A phenylalanine sits on a strand of the S1-like domain of translation initiation factor 1A from Pyrococcus abyssi, offering an aromatic surface among aliphatic and charged neighbours. This domain is our target, and the binder is an antibody Fv. Every structure and outcome here is a computed prediction, with no binding experiment behind it.

Target: EVIRVPLPEGNQLFGVVEQALGAGWMDVRCEDGKIRRCRIPGKLRRRVWIRVGDLVIVQPWPVQSDKRGDIVYRYT

Starting design: VH: QVQLVQSGAEVKKPGSSVKVSCKASGGKHKLYFKHWVRQAPGQGLEWIGRILPPFGLANYNQKFKGRATITADKSTSTAYMELSSLRSEDTAVYYCARRSFLGSEDDGYWGQGTLVTVSS VL: QIQLTQSPSSLSASVGDRVTITCSASSSDLLAYWYQQKPGKAPKAWIYYPPPSLSGVPSRFSGSGSGTDYTLTISSLQPEDFATYYCQQYGGGTVTFGGGTKVEIK

Computed backbone of the complex, before any changes:
């Protein structure tokens, strides 16, 4: 049986959460070497608890894409 | 000091498969991608795919999707790359390489390479 | 899917020359990784852009870049620098290498 999980698509990136900032924001060190301040969309926040050290997928924002993004998935 | 040691050279017939291993030793950090890269004689570097061993997550160059399978055994710190339906143009040196996006001194190490020769 | 165009594909230069190798990406601003490879050996990670470089890399090597264009510069070429250099970028979960630049003694 094959279990399939999301992988980064398009310009999405793996990242590791470095710091919780509160109010649904976190600093995430992304695989391209940049630290992005990332929002946790409400749908995801209601489903999962994201902690420092978690591996996530980041979608960079269209503006300030090197500094900002959304967390779109958390790996367990 | 990180060291990556690969399995030995192989000679294969067309249509068969090869599985190359890459065992890591040393290093302080657990979160590294293990990449597989090949180089045909006289040619440049070609990325095959990578795995993130703690999570078992692999992704591939689309060219090799369907023929390449990358796996890892966390207990032995060994990654594997299997390439099926071999052809003569698959003759190459296959490298494993370790990369971290965490800015670690344990980054940038390559295995010694494994020559795979596909001939009848 | 990032495409990398590396130029020149080869060059001949004398010891002491300033050498510049370029790498143009099809999409914007990512890290540029540079590798050095000598015949019969595995590539070595050489220059990250932005810095810092890996330890053991001579200070005559530097990287620069903006937008889609990245360069590797050797300020004063030494005999041990004759090798093939590859640029590499990451994007969308995949890795792309440039075609390589062979640096030879004139």
């Amino acid at each position: 049986e094959v279990i399939r999980v999301p992988l980064p698509e398009g310009n999405q990136l793996f990242g590791v959460v470095e710091q919780a900032l509160g109010a649904g924001w976190m600093d995430v060190r992304c695989e391209d070497g940049k630290i992005r301040r990332c929002r946790i969309p409400g749908k995801l926040r209601r489903r999962v608890w994201i902690r420092v050290g978690d591996l996530v997928i980041v979608q960079p924002w269209p503006v300030q894409s090197d500094k900002r993004g959304d967390i779109v998935y958390r790996y367990t | 000091q990180v060291q990556l040691v690969q399995s030995g050279a192989e000679v294969k017939k067309p249509g068969s498969s090869v599985k190359v291993s890459c065992k890591a030793s040393g290093g302080k950090h657990k979160l590294y991608f293990k990449h597989w890269v090949r180089q045909a004689p006289g040619q440049g570097l070609e990325w095959i795919g990578r795995i993130l061993p703690p999570f078992g997550l692999a992704n591939y160059n689309q060219k090799f999707k369907g023929r390449a399978t990358i796996t890892a055994d966390k207990s032995t710190s060994t990654a594997y790359m299997e390439l099926s339906s071999l052809r003569s143009e698959d003759t190459a040196v296959y490298y494993c390489a370790r990369r971290s996006f965490l800015g670690s001194e344990d980054d940038g190490y390559w295995g010694q390479g494994t020559l795979v020769t596909v001939s009848s | 899917q990032i495409q990398l165009t590396q130029s020149p594909s080869s060059l001949s230069a004398s010891v002491g020359d300033r050498v510049t190798i370029t790498c143009s990406a099809s999409s914007s601003d990512l890290l540029a990784y540079w590798y050095q490879q000598k015949p019969g050996k595995a590539p070595k990670a050489w220059i990250y852009y932005p810095p810092p470089s890996l330890s053991g890399v001579p200070s005559r090597f530097s990287g620069s870049g903006s937008g889609t264009d990245y360069t590797l510069t050797i300020s004063s070429l030494q005999p041990e620098d004759f090798a093939t250099y590859y640029c590499q970028q990451y994007g969308g979960g995949t890795v792309t290498f440039g075609g390589g630049t062979k640096v030879e003694i004139k």

Numbering runs sequentially along each chain. Binder residues carry HC (heavy chain) or LC (light chain); unlabelled residues are the target's.

At the start, HC Phe33, HC Leu57 and HC Phe101 gather around that phenylalanine, Phe14. HC Arg50 touches it too and forms a salt bridge with Glu31, while HC Phe55 rests against Leu55 and Tyr75.

Trial 1 changes HC Phe101 to Leu and LC Gly92 to Ser, and the predicted hold on the target is about unchanged. Leucine only grazes the patch the ring covered, while serine hydrogen-bonds to the backbone of Gly10 and Asn11. Loss and gain may cancel, and the starting design stays.

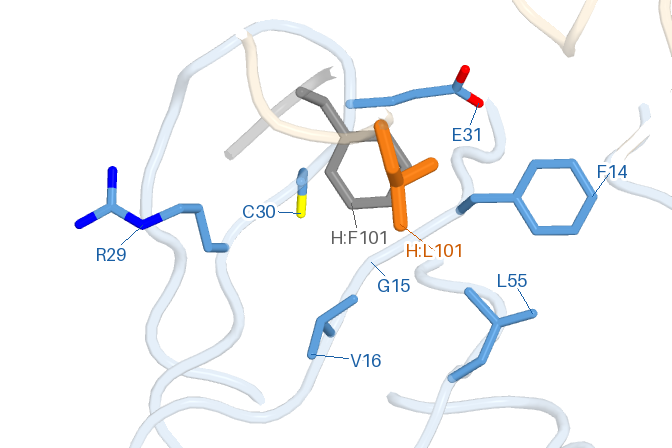
HC Phe101 (gray) to Leu (orange), with target residues including Phe14, Val16 and Glu31 in blue. Each close-up shows one of several predicted models, with close polar atoms joined by dashes; the text goes by what most predictions agree on, which may be fewer bonds.

Trial 2 combines HC Pro54 to Phe, HC Leu102 to Arg, LC Tyr90 to Phe and LC Thr94 to Arg. In simulations, it binds slightly more favorably than the start. HC Arg102 forms a salt bridge with Glu18, though near the positive Arg29, and LC Phe90 settles against Leu13, Glu31 and Asp32. Either could help; the other two make no lasting contact. All four carry forward.

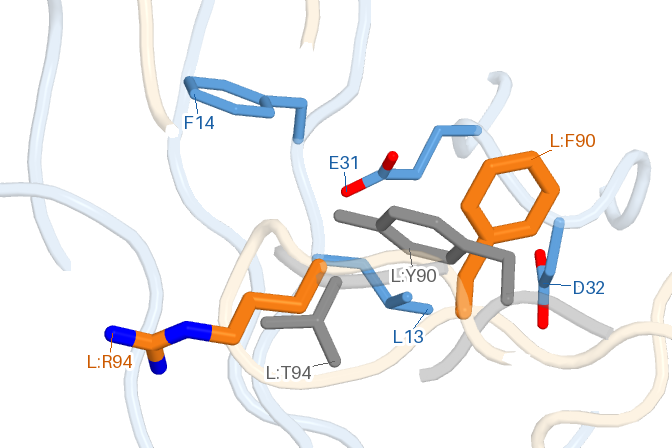
LC Tyr90 to Phe and LC Thr94 to Arg, with Leu13, Glu31 and Asp32.

Trial 3 changes HC Lys28 to Ser, HC Leu57 to Ala and HC Gly108 to Val. Predicted binding trails the best design so far, and no reliable pose emerges. Of the three, only HC Leu57 had steady contacts, with Val5 and Tyr75, so shortening it is the likeliest cause.

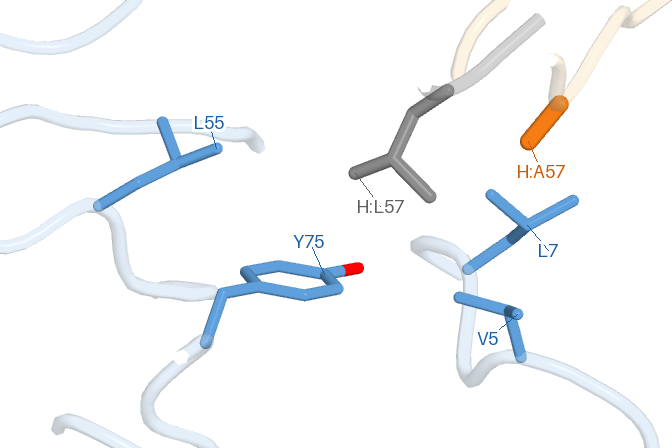
HC Leu57 to Ala, with Val5, Leu7 and Tyr75.

Trial 4 brings HC Phe33 to Ile, HC Phe101 to Trp and HC Arg102 to Tyr, and the modelled hold stays much the same. Tryptophan covers most of the old patch and adds a backbone hydrogen bond to Arg29, perhaps offsetting the lost Glu18 bridge and isoleucine's retreat from Phe14. The pose also shifts.

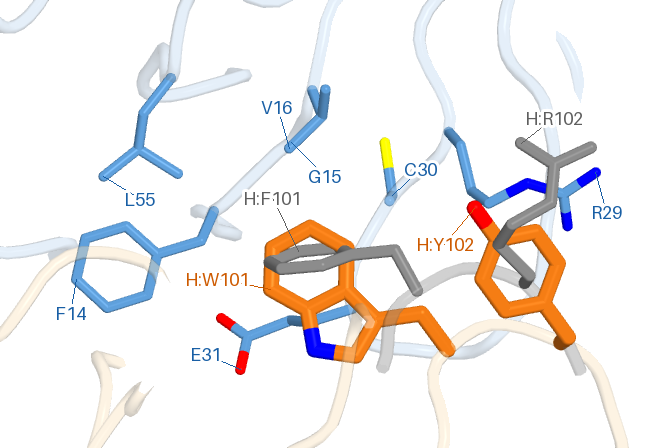
HC Phe101 to Trp and HC Arg102 to Tyr, with Phe14, Val16 and Arg29.

In trial 5, the variant with LC Gly91 to Tyr and LC Val95 to Trp is computed to bind about as favorably as the best design so far. Tyrosine meets Gly10 and Asn11, but LC Gly92 loses its backbone hydrogen bonds to Gly10 and Gln12, possibly an even trade. Tryptophan finds no steady partner.

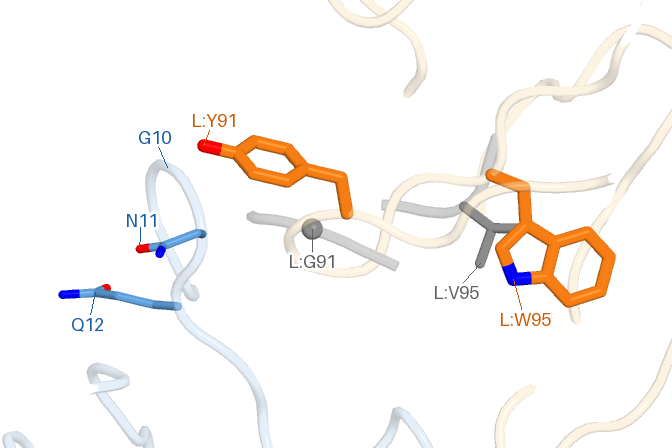
LC Gly91 to Tyr and LC Val95 to Trp, with Gly10, Asn11 and Gln12.

Trial 6 pairs HC Phe101 to Leu with LC Gly91 to Tyr. Predicted binding resembles that of the best design so far. Leucine keeps only Val16 and Glu31 from the ring's broad footprint, while tyrosine again reaches Gly10 and Asn11, which may compensate.

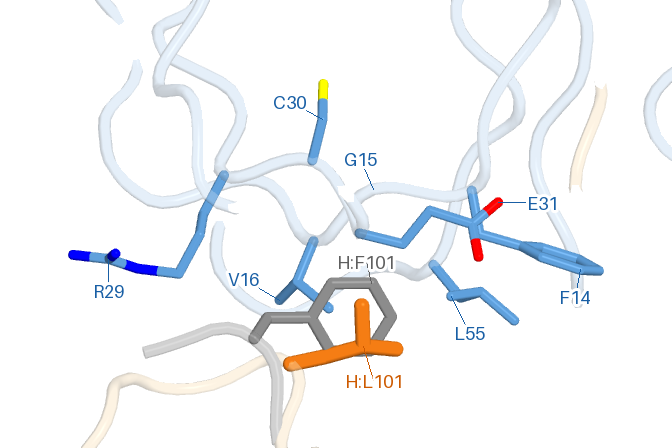
HC Phe101 to Leu, with Phe14, Val16 and Glu31.

Trial 7 changes HC Phe101 to Ile, HC Arg102 to Pro and LC Asp29 to Ile, and the predicted hold loosens sharply. No dependable pose remains. Proline removes the charge that paired with Glu18 and may distort the loop, while LC Ile29 cannot reproduce aspartate's hydrogen bond to Ser65.

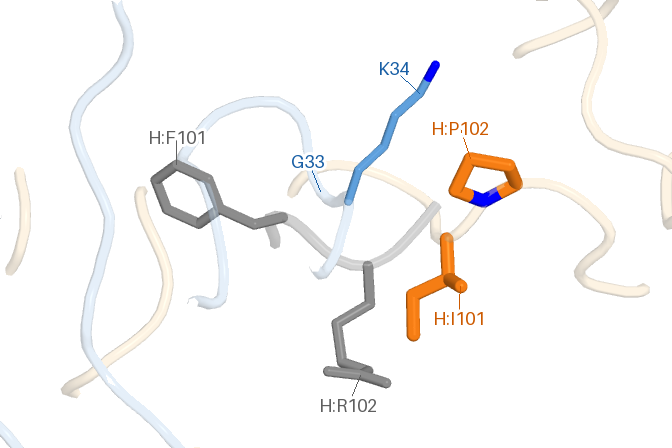
HC Phe101 to Ile and HC Arg102 to Pro, with Gly33 and Lys34, the old binder overlaid on the new pose.

Trial 8 makes HC Phe55 to Ser, LC Pro50 to Gln and LC Gly92 to Tyr. In simulations it binds far less favorably, without a trustworthy pose. Serine is probably too small and polar to replace a ring against Leu55 and Tyr75, and tyrosine may crowd the loop where glycine bonded to Gly10 and Gln12.

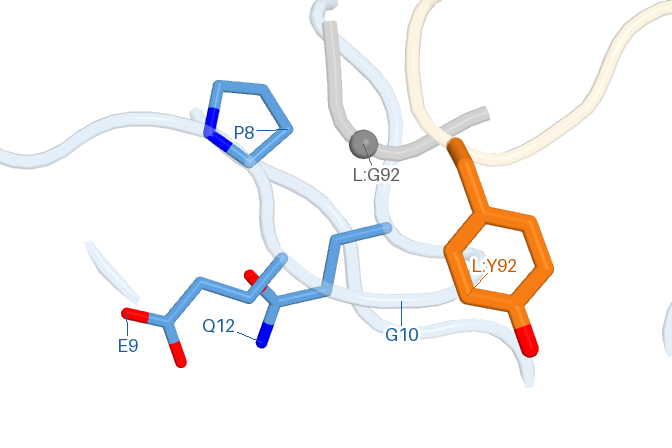
LC Gly92 to Tyr, with Pro8, Gly10 and Gln12.

Trial 9 changes HC Phe55 to Ile and HC Phe101 to Ile. Computed binding is close to that of the best design so far. HC Ile55 keeps Leu55 and Tyr75, whereas HC Ile101 retains only Val16. Neither position appears to require an aromatic ring.

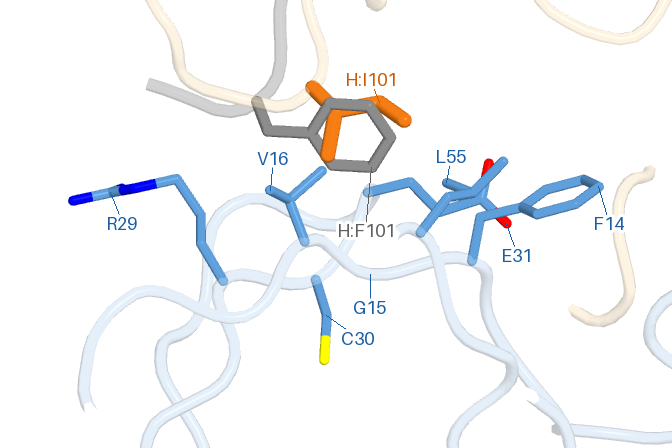
HC Phe101 to Ile, with Phe14, Val16 and Leu55.

With HC Phe33 to Lys and LC Gly93 to Glu in trial 10, the modelled hold loosens greatly. The binder cannot be placed reliably, but both charges look awkward: lysine replaces a ring lying against Phe14 and Glu31, and glutamate lands where glycine skimmed the negative Glu31.

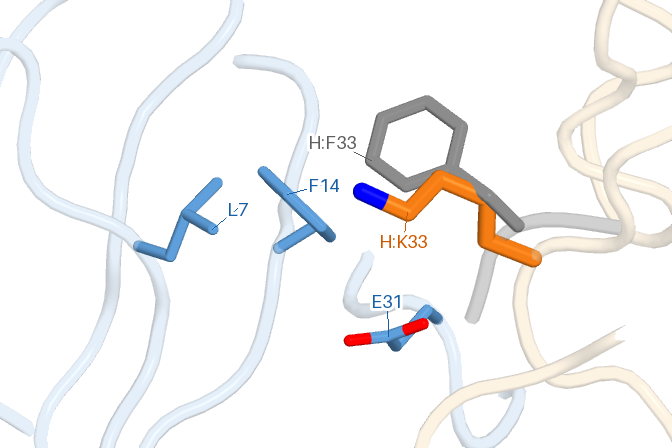
HC Phe33 to Lys, with Leu7, Phe14 and Glu31, the old binder overlaid on the new pose.

Trial 11 combines HC Phe55 to Ile, LC Leu30 to Ser and LC Phe90 to Tyr, and in simulations binds about as favorably as the best design so far. Isoleucine gives up Leu55 and tyrosine gives up Leu13, while serine gains a hydrogen bond to Lys34, plausibly helping to balance them.

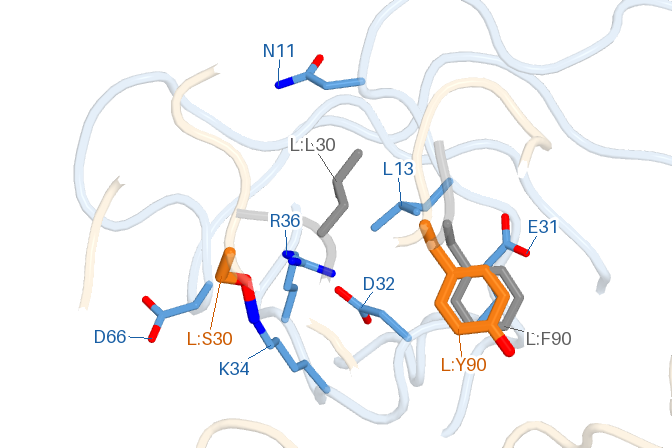
LC Phe90 to Tyr and LC Leu30 to Ser, with Leu13, Asp32 and Lys34.

Trial 12 changes HC Phe55 to Tyr, HC Phe101 to Tyr and HC Arg102 to Gln. Predicted binding falls slightly behind. HC Tyr55 loses Tyr75, HC Tyr101 keeps only Cys30 and Glu31, and glutamine forfeits the Glu18 salt bridge. Any of these could contribute.

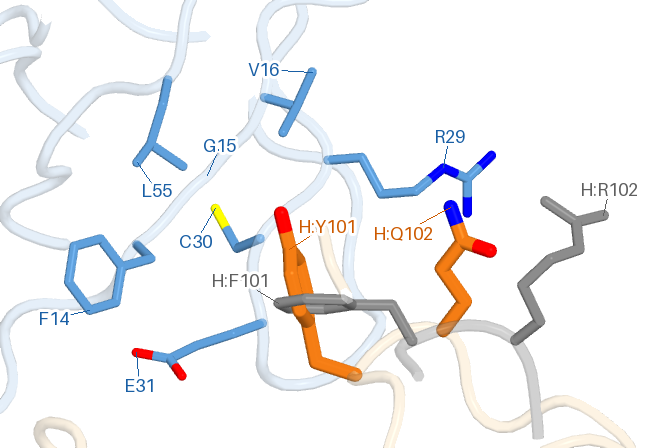
HC Phe101 to Tyr and HC Arg102 to Gln, with Arg29, Cys30 and Glu31, the old binder overlaid on the new pose.

Trial 13 brings HC Leu57 to Glu and LC Asp29 to Tyr, and the expected hold loosens drastically, leaving no credible pose. A charge probably suits the greasy surface of Val5 and Tyr75 poorly, although losing aspartate's hydrogen bond to Ser65 could also matter.

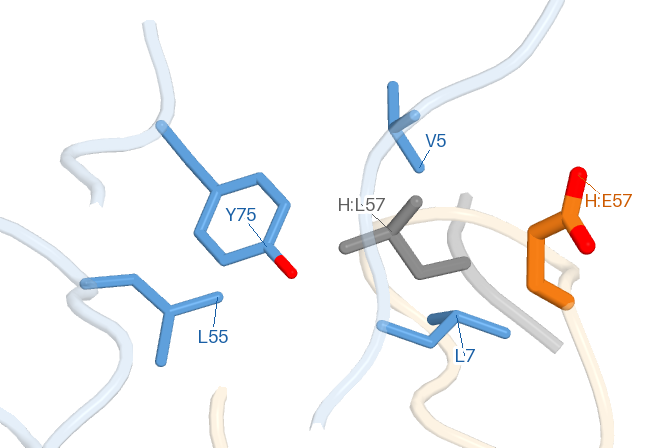
HC Leu57 to Glu, with Val5, Leu7 and Tyr75.

Trial 14 makes HC His29 to Asn, HC Phe55 to Ile, LC Leu31 to Asp and LC Val95 to Trp. The modelled variant binds slightly less favorably. The pose shifts, with isoleucine trading Leu55 for Phe14, and the aspartate brushes Asp32, where like charges may repel. The other two lack steady contacts.

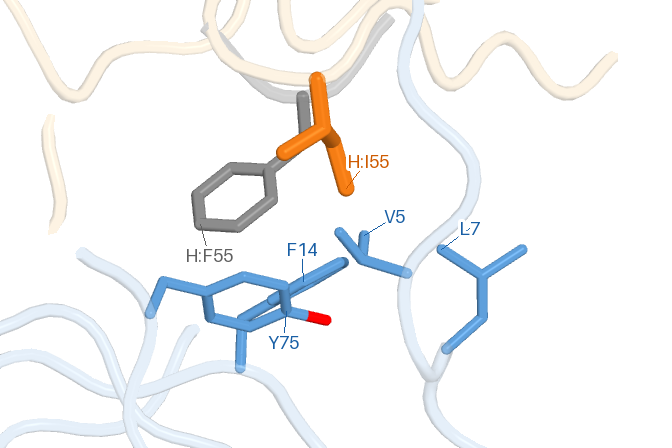
HC Phe55 to Ile, with Phe14 and Tyr75, the old binder overlaid on the new pose.

Trial 15 pairs HC Arg50 to Tyr with LC Phe90 to Tyr. Predicted binding roughly matches the best design so far. The salt bridge to Glu31 disappears, but in a shifted pose LC Tyr90 hydrogen-bonds to that glutamate and HC Tyr50 still touches Phe14. Glu31 apparently accepts a neutral partner.

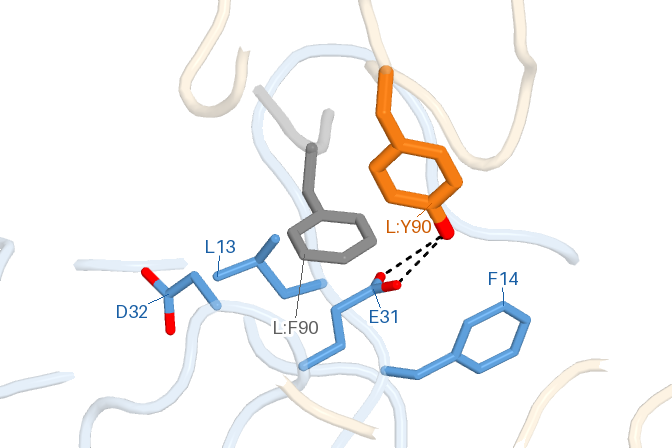
LC Phe90 to Tyr, with Leu13, Glu31 and Asp32.

With HC Phe55 to Tyr and LC Gly92 to Gln in trial 16, the predicted hold tightens. Tyrosine keeps Leu55 and Tyr75 and adds a hydrogen bond to the Thr76 backbone, while glutamine gives up glycine's backbone bonds. The Thr76 bond, absent in trial 12, is a plausible explanation, though neither substitution is tested alone. Both carry forward.

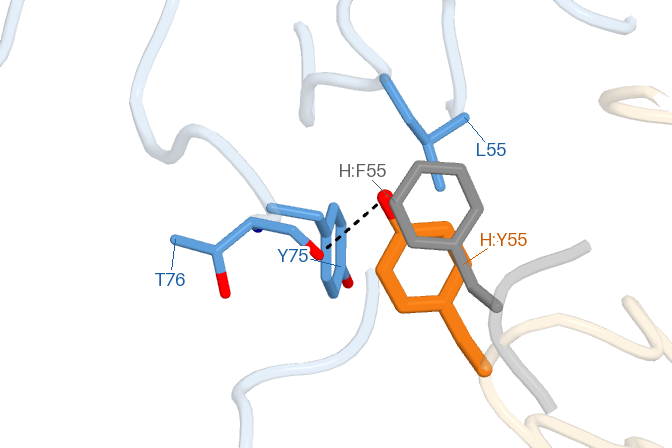
HC Phe55 to Tyr, with Leu55, Tyr75 and Thr76.

Trial 17 changes HC Glu105 to Pro, LC Gly91 to Tyr and LC Gln92 to Gly. In simulations it binds about as favorably as the best design so far. Tyrosine meets Asn11, glycine skims the same target loop, and proline makes no lasting contact. The glutamine seems replaceable in this setting.

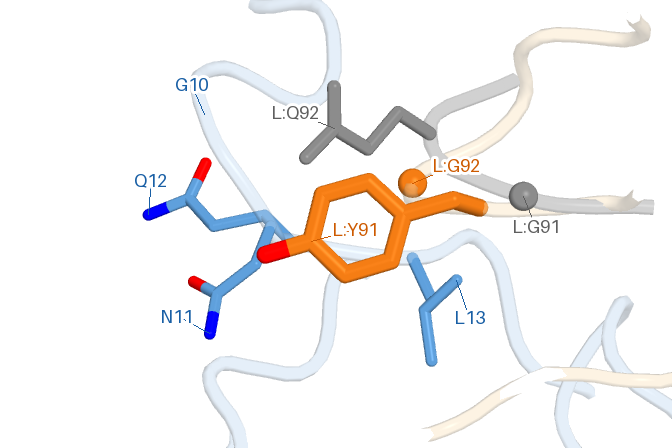
LC Gln92 to Gly and LC Gly91 to Tyr, with Gly10, Asn11 and Gln12.

Trial 18 combines HC Phe101 to Leu, HC Ser104 to Asp and LC Gly91 to Tyr. Predicted binding surpasses that of the best design so far, and all three carry forward. The contacts do not explain why: leucine lies against only Glu31, where the ring covered Phe14, Val16 and their neighbours, and the other two have no steady partner. LC Gln92 does settle onto Gly10.

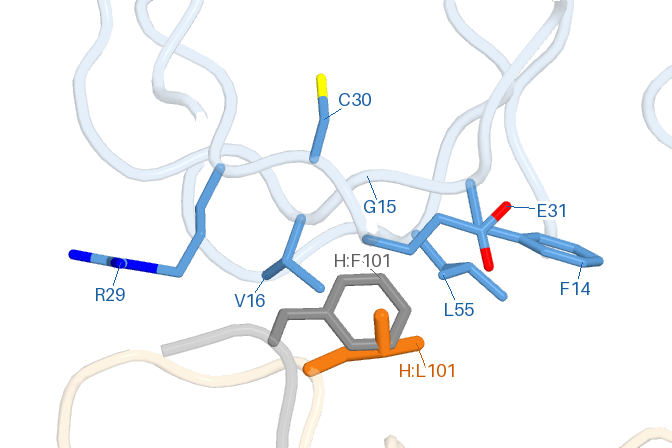
HC Phe101 to Leu, with Phe14, Val16 and Glu31.

Trial 19 makes HC Phe33 to Val, HC Arg50 to His, HC Phe54 to His and LC Phe90 to His, and the computed hold loosens severely. No reliable pose is found. Likely costs include the ring against Phe14, the Glu31 salt bridge and hydrophobic contact with Leu13, but they cannot be separated.

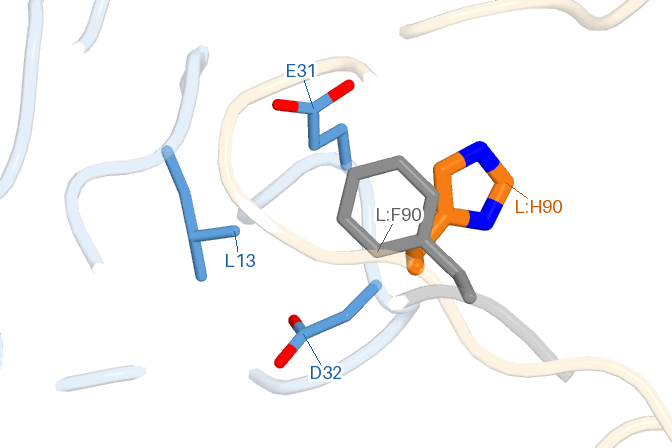
LC Phe90 to His, with Leu13, Glu31 and Asp32.

The best design overall comes from trial 18 and includes the substitutions of trials 2 and 16. It is predicted to bind far better than the start, with moderate confidence in the modelled interface.

Final design: VH: QVQLVQSGAEVKKPGSSVKVSCKASGGKHKLYFKHWVRQAPGQGLEWIGRILPFYGLANYNQKFKGRATITADKSTSTAYMELSSLRSEDTAVYYCARRSLRGDEDDGYWGQGTLVTVSS VL: QIQLTQSPSSLSASVGDRVTITCSASSSDLLAYWYQQKPGKAPKAWIYYPPPSLSGVPSRFSGSGSGTDYTLTISSLQPEDFATYYCQQFYQGRVTFGGGTKVEIK

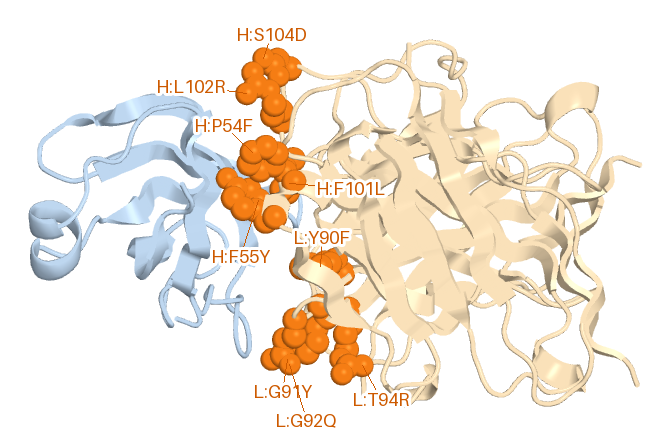
The final complex, with the target pale blue, the binder pale orange and side chains that differ from the start as orange spheres.

So what does this target want? The predictions favor hydrophobic cover around Phe14, supplied by HC Phe33, HC Leu52 and HC Leu57, with HC Leu31 on Val16 and Leu55. HC position 55 suits a sizeable hydrophobic side chain, and tyrosine there can also reach the Thr76 backbone. Glu31 suits a polar partner such as HC Arg50, while LC Phe90 lays a ring across Leu13, Glu31 and Asp32.

HC position 101 tolerates phenylalanine, tryptophan, leucine or isoleucine. Arginine at HC position 102 can reach Glu18, though that bridge is not a steady part of the final interface.

The predictions argue against charges at HC positions 33 and 57, small side chains at HC positions 55 and 57, and proline at HC position 102. Each came with other substitutions, so these warnings are inferences. The favored pattern is an intact hydrophobic centre with hydrogen bonds at its rim.